Student: The target is a DUF3168 domain-containing protein from Burkholderiales: MSMESDLSTLLKTVCPRTFPDVADIGTAPPFIAWQLLGGESLRALDNTALDKRNSYVQVSVYSLTRAESLAKIRAAEEAMCASHAFTCTPMGEPLATYEPDTKLYGAIQRFSIWAAR

The starting binder is a nanobody, numbered sequentially along its chain: QVQLQESGGGLVQAGGSLRLSCAKSGRGSDLKQMGWFRQAPGKEREFVAAIRIRTGKTNYADSVKGRFTILRDKGMNTAYLQMNSLEPEDTAVYYCAAIEYDRENNRYERFWGQGTQVTVSS

Co-folded model of the target and the binder:
């Protein structure tokens, strides 16, 4: 299975409404969106592929309350860091946001993931 | 911290031979590949040879095939570059490189040595 598939499956255990990139317009909170942000590119000395790839991933949780958004991003961090499907390291603590137009509280965090290619 | 130490460089006449050594020391990790690059004055660093530690599979730059042989010493974390039929064009600083797999963090890393001078006189 791909890192993307494993990540999606795992995040859905935290929040069933989990989407790559963006959630559909009108999606009921809480929901999670996750996004690939590139990663460290490393190849073998003879420029052949290694059997693992690094990805930087942003996870965003949106909810009707600050407490729920923080609880869910923290649960996501714990689930990702405990996973045996890949190796995840947080790249900082969650960033709290608020969306006035939707009245949603956001929690955003970035991770470095090493997984099978 | 992983360290790579090259040795065996020096001055040799054209047609001669040298053997370079590269010893890895430091933090215990899963060494996957060792290899050699070289850089002549005013030129870009170029690939010379690499060996996969577990399988012994080798790869060489076209310019050195048939003249250079990369070898590994099982259990000593050491690679060797046997350089035969040396030419003045082989004059360069030779750098050891390694690819390690960090099992704790499930990631690859690349390391470089400080280099050893090889000078081939005509």
């Amino acid at each position: 299975m791909s890192m993307e598939s494993d990540l999606s499956t795992l995040l859905k255990t935290v929040c069933p409404r989990t989407f790559p990139d963006v959630a559909d317009i009108g999606t009921a909170p809480p929901f999670i969106a996750w996004q690939l942000l590139g990663g460290e590119s490393l190849r073998a000395l003879d420029n052949t592929a290694l059997d693992k790839r690094n990805s930087y991933v942003q996870v965003s949780v949106y909810s009707l309350t600050r407490a729920e958004s923080l609880a869910k991003i923290r649960a996501a961090e714990e689930a990702m860091c405990a996973s045996h499907a890949f190796t995840c390291t947080p790249m900082g603590e969650p960033l709290a946001t608020y969306e006035p137009d939707t009245k949603l509280y956001g929690a955003i965090q970035r991770f470095s993931i090493w997984a099978a290619r | 911290q992983v360290q790579l130490q090259e040795s065996g460089g020096g001055l040799v006449q054209a047609g001669g031979s040298l053997r370079l050594s590269c010893a890895k020391s430091g933090r215990g990790s899963d060494l996957k590949q060792m290899g050699w690059f070289r850089q002549a004055p005013g030129k870009e660093r170029e690939f010379v040879a690499a060996i996969r530690i577990r399988t012994g599979k080798t790869n060489y730059a076209d310019s050195v095939k048939g003249r250079f042989t990369i070898l590994r010493d099982k259990g000593m974390n050491t690679a060797y570059l046997q350089m035969n039929s040396l030419e003045p064009e082989d004059t360069a600083v030779y750098y050891c490189a390694a690819i390690e797999y960090d099992r704790e963090n499930n990631r690859y890393e690349r390391f470089w040595g400080q280099g050893t001078q090889v000078t081939v006189s005509s």

All structures and outcomes here are computed predictions, not laboratory measurements.

The first variant changes G to N at position 35 and Y to F at position 108. What happens?

Tutor: G35, in CDR1, only grazes the target's L45. Y108, in CDR3, rests against target residues L50, K52 and W114 and hydrogen-bonds to D51. The modelled interface deteriorates, and no reliable binding mode emerges. Losing the tyrosine hydroxyl or crowding L45 could be responsible, but the two cannot be separated.

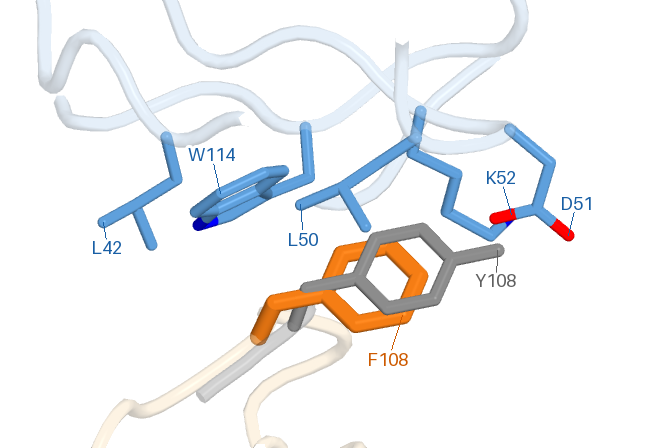
Y to F at position 108, with the old side chain gray, the new one orange, and target residues L42, L50, D51, K52 and W114 blue. In every panel, a dashed line is a polar contact in that particular model; the discussion ignores those that don't recur across predictions.

Student: What about N to V at position 106?

Tutor: N106, in CDR3, touches and hydrogen-bonds to the target's T87. With valine, the modelled interface deteriorates. The binder's placement is uncertain, so I can only suggest that this template depends on that hydrogen bond.

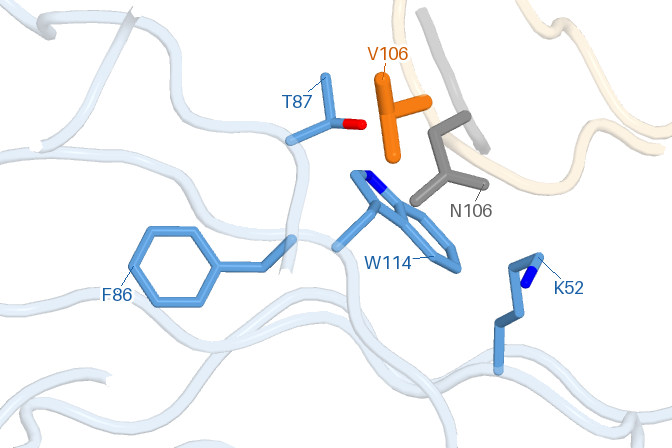
N to V at position 106, laid onto the earlier design's pose near target residues K52, F86, T87 and W114.

Student: And N to Q at position 106, with R to M at position 110?

Tutor: Besides N106's link to T87, this involves CDR3's R110, which hydrogen-bonds to the target backbone at R43 and A44 and leans on L45. The modelled interface is essentially unchanged. Q106 still touches T87, and M110 lies against the target's L42 and L45. The hydrogen bonds go, perhaps offset by nonpolar contact.

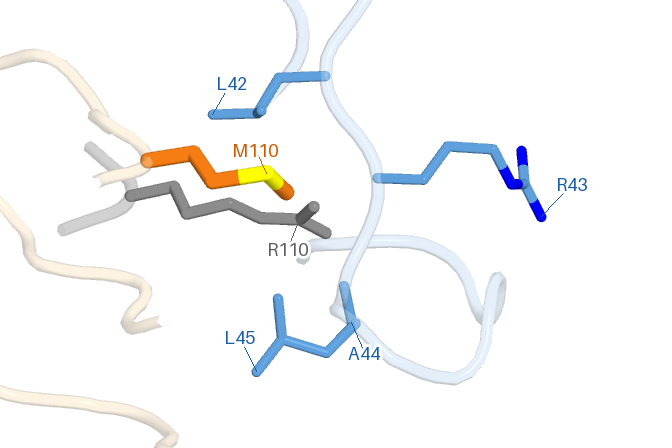
R to M at position 110, beside target residues L42, R43, A44 and L45.

Student: What does Y to W at position 101 do?

Tutor: Y101, in CDR3, sits against the target's K52. The modelled interface improves, making this variant the template. W101 keeps K52 and also reaches the target's W114, probably because its larger ring spans both. Elsewhere, the binder's R52 gains a hydrogen bond to the target's A49 backbone, and its I99 meets L50.

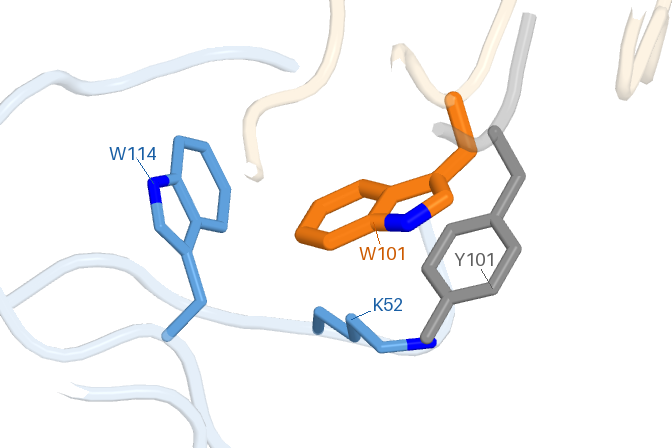
Y to W at position 101, with target residues K52 and W114.

Student: Suppose we change N to Y at position 59.

Tutor: N59, in CDR2, contacts the target's D46 and hydrogen-bonds to it. The modelled interface holds steady, and the template keeps asparagine. Y59 touches D46 without the bond, while the binder's Q33 picks one up to D46, which may compensate.

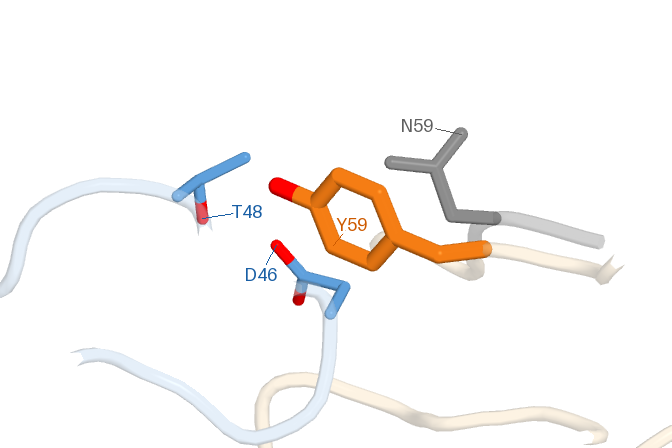
N to Y at position 59, near target residues D46 and T48.

Student: What about N to V at position 106, now with W101 present?

Tutor: In this template, N106 touches the target's T87 without hydrogen-bonding to it, and its backbone bonds to W114. The modelled interface improves greatly, and V106 joins the template. Valine keeps those contacts and also nestles against W114. The binder's Y108 trades its earlier D51 bond for bonds to the target backbone at D51 and K52.

The same mutation hurt before, and only position 101 differs. Plausibly W101 settles the loop so that asparagine's polar group is dispensable and a nonpolar side chain fits better.

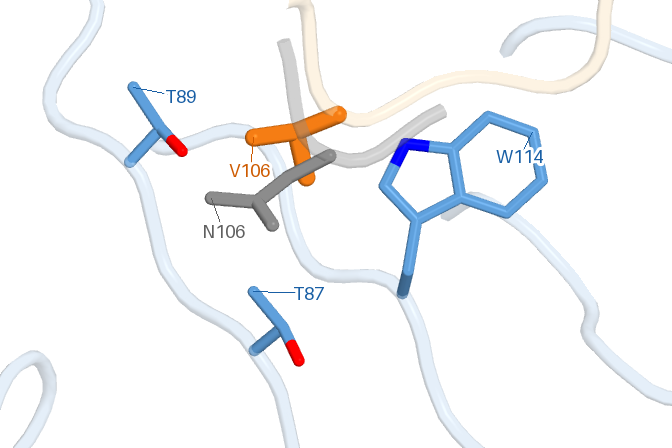
N to V at position 106, beside target residues T87, T89 and W114.

Student: How does R to F at position 110 fare?

Tutor: R110 now bonds to the target's R43 backbone and touches L45. There is little change in the modelled interface, so arginine stays. F110 rests on the target's L42 instead. The binder's K32 gains a salt bridge with D51, while its R107 loses one with E40, so gains and losses may cancel.

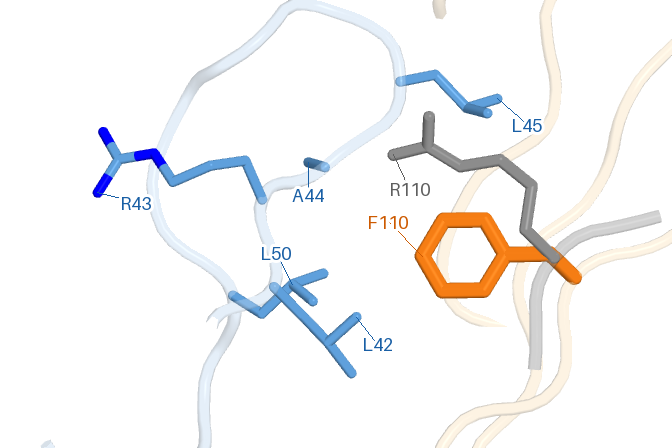
R to F at position 110, among target residues L42, R43, A44, L45 and L50.

Student: And R to Q at position 110?

Tutor: Starting from those same contacts with the target's R43 and L45, the modelled interface again stays level, and the template stands. Q110 keeps only L45, suggesting that neither arginine's charge nor its backbone bond is essential.

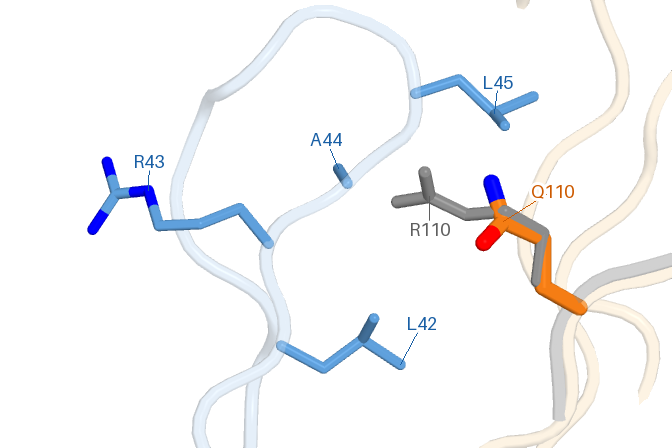
R to Q at position 110, with target residues L42, R43, A44 and L45.

Student: What if we pair V to Q at position 106 with Y to N at position 108?

Tutor: V106 lies against the target's T87 and W114. Y108 touches L42, L50, K52 and W114 and bonds to the D51 and K52 backbone. The modelled interface deteriorates sharply. Q106 retains T87 and the backbone bond but stops packing against W114, while N108 touches only W114. Both lose nonpolar contact, so either could contribute.

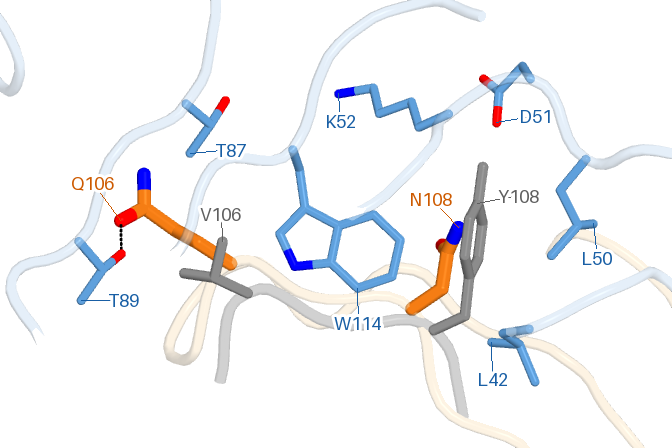
Y to N at position 108 and V to Q at position 106, with target residues L42, L50, D51, K52, T87, T89 and W114.

Student: What about Y to S at position 108 alone?

Tutor: This replaces the ring lying among the target's L42, L50, K52 and W114, and the modelled interface deteriorates severely. S108 touches only W114. Serine has a hydroxyl too, but appears too short to fill the space or reach the target backbone.

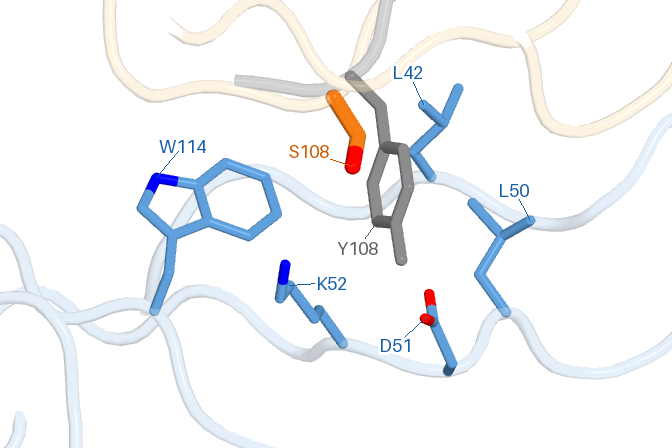
Y to S at position 108, facing target residues L42, L50, D51, K52 and W114.

Student: What comes of Q to E at position 33?

Tutor: Q33, in CDR1, touches the target's L45 and hydrogen-bonds to its backbone. Glutamate makes the modelled interface deteriorate. E33 keeps both contacts and adds the target's A44, and the binder's A50 meets L45. However, E33 puts a negative charge near the target's D46, and repulsion likely outweighs those gains.

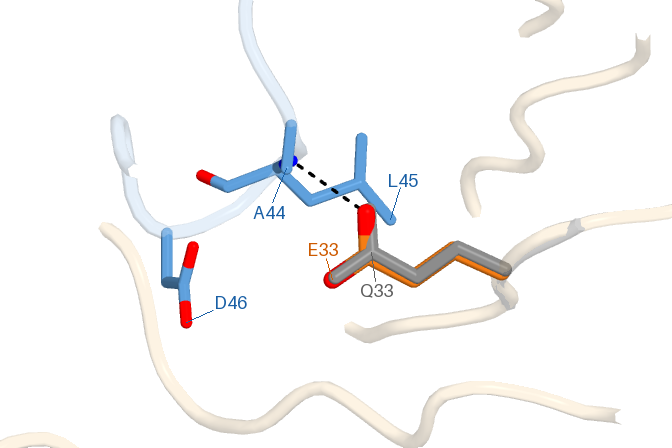
Q to E at position 33, near target residues A44, L45 and D46.

Student: And A to L at position 98, with Y to K at position 108?

Tutor: A98, in CDR3, hardly reaches the target's L45, while Y108 occupies its site by L50, K52 and W114. The modelled interface deteriorates badly, with no dependable placement of the binder. Lysine sacrifices the ring and could repel the target's K52, and leucine might disturb the loop, but neither effect is isolated.

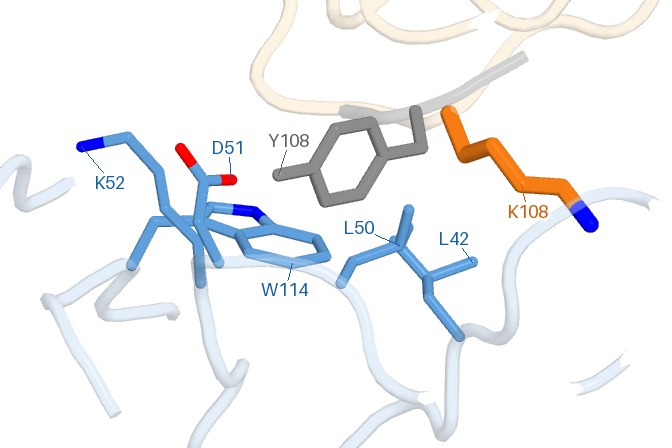
Y to K at position 108, with target residues L42, L50, D51, K52 and W114.

Student: What about K to V at position 32, together with R to F at position 110?

Tutor: K32, in CDR1, has no lasting target contact, and R110 engages the target's R43 backbone and L45. The modelled interface improves, and both mutations enter the template. V32 just brushes the target's L50, F110 rests on L42, and the binder's R107 loses its salt bridge with E40. Since F110 alone made little difference, V32 seems to supply the gain, at least alongside F110. Its faint contact does not explain why.

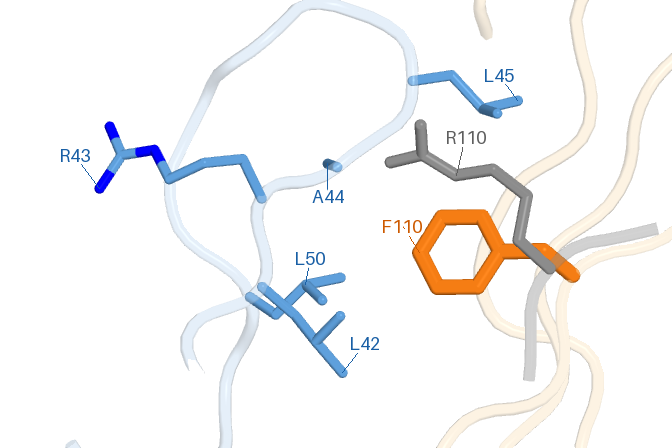
R to F at position 110, beside target residues L42, R43, A44, L45 and L50.

Student: How about Y to M at position 108?

Tutor: Y108 still contacts the target's L42, L50, K52 and W114, with its bonds to the backbone. Here the modelled interface deteriorates. M108 keeps L42, K52 and W114 but loses L50 and the bonds. The binder's V106 also stops packing against W114, and its Q33 loses a bond to D46. Nonpolar bulk apparently replaces only part of what tyrosine offers.

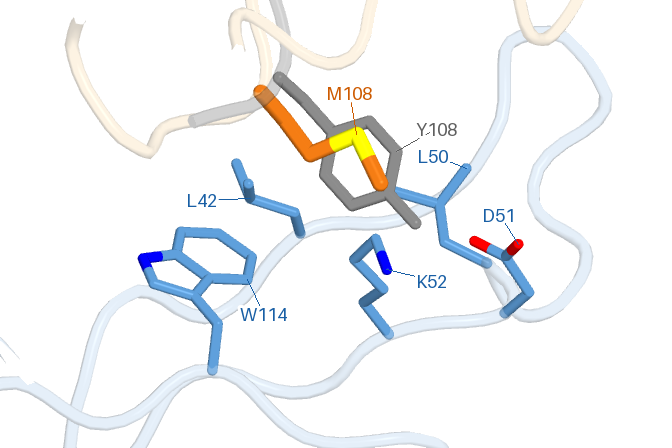
Y to M at position 108, among target residues L42, L50, D51, K52 and W114.

Student: And Y to W at position 108?

Tutor: With tyrosine's same contacts at stake, the modelled interface deteriorates. W108 touches all the same target residues, adds packing against D51 and keeps the K52 backbone bond, but loses the one to D51. The site seems to favor tyrosine's particular shape and hydroxyl over a larger ring.

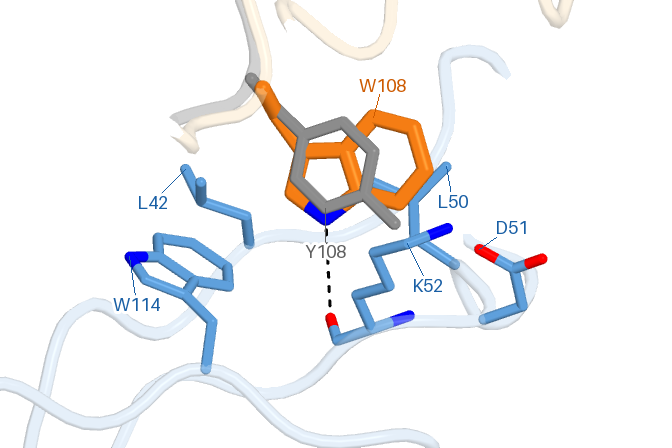
Y to W at position 108, with target residues L42, L50, D51, K52 and W114.

Student: What happens with V to D at position 106 and F to L at position 110?

Tutor: V106 sits against the target's T87 and W114, and F110 against L42. The modelled interface deteriorates markedly. D106 keeps T87 and the backbone bond but loses packing with W114. L110 leaves L42 and scarcely meets L45, although the binder's I99 gains L50. Given position 110's earlier tolerance, I suspect the charge beside W114, but this pair cannot establish that.

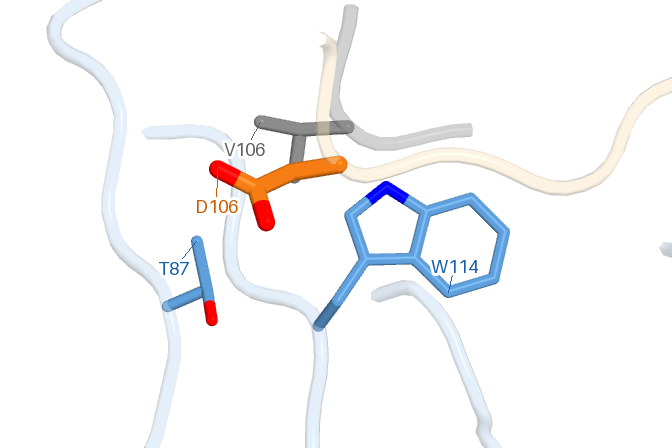
V to D at position 106, near target residues T87 and W114.

Student: And N to R at position 59, with I to R at position 99?

Tutor: N59 hydrogen-bonds to the target's D46, and I99, in CDR3, lies against A44 and L45. The modelled interface deteriorates steeply. R59 forms a salt bridge with D46 and touches T48, and R99 bonds to the R43 backbone. However, position 99 loses its nonpolar contacts and F110 leaves L42. That lost packing may outweigh the new polar links, though neither mutation is seen alone.

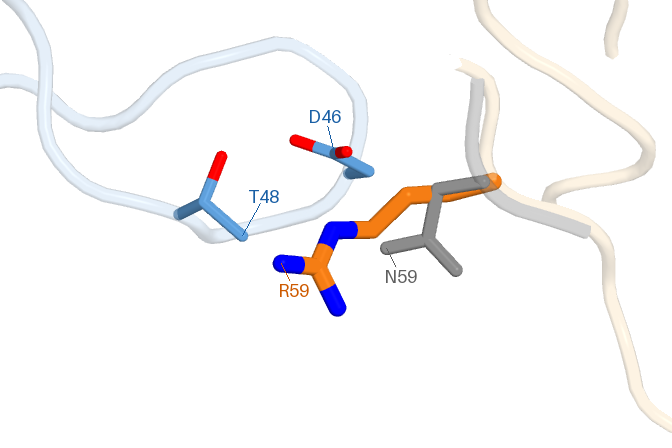
N to R at position 59, beside target residues D46 and T48.

Student: Which design comes out best overall?

Tutor: The template carrying V32, W101, V106 and F110. Its modelled interface improves greatly over the start and is predicted with confidence.

Its sequence is: QVQLQESGGGLVQAGGSLRLSCAKSGRGSDLVQMGWFRQAPGKEREFVAAIRIRTGKTNYADSVKGRFTILRDKGMNTAYLQMNSLEPEDTAVYYCAAIEWDRENVRYEFFWGQGTQVTVSS

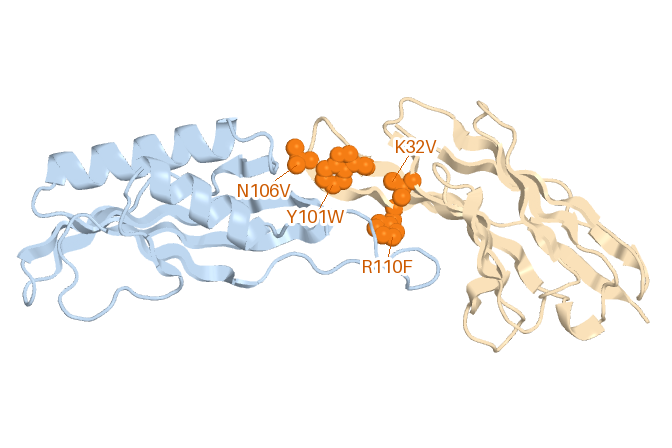
The final complex, with the target pale blue, the binder pale orange, and side chains that differ from the start as orange spheres.

Student: So what does this target want from a binder?

Tutor: The predictions favor covering two neighboring areas. On the target's loop, L45 is enclosed by the binder's F37, F47, A97 and I99, which are all nonpolar. Polar partners line the edge: Q33 bonds to the L45 backbone and D46, N59 to D46, and the binder's R52 to T48 and the A49 backbone.

Around the target's K52 and W114, the predictions favor tryptophan at 101, a compact nonpolar valine at 106 once that tryptophan is present, and tyrosine at 108, which combines packing with bonds to the target backbone. Position 110 is more permissive, with phenylalanine doing well alongside valine at 32.

They disfavor a negative charge at 33 and every replacement tried at 108, especially short ones. Less certainly, because the evidence comes from paired mutations, they argue against charged side chains at 99 and 106.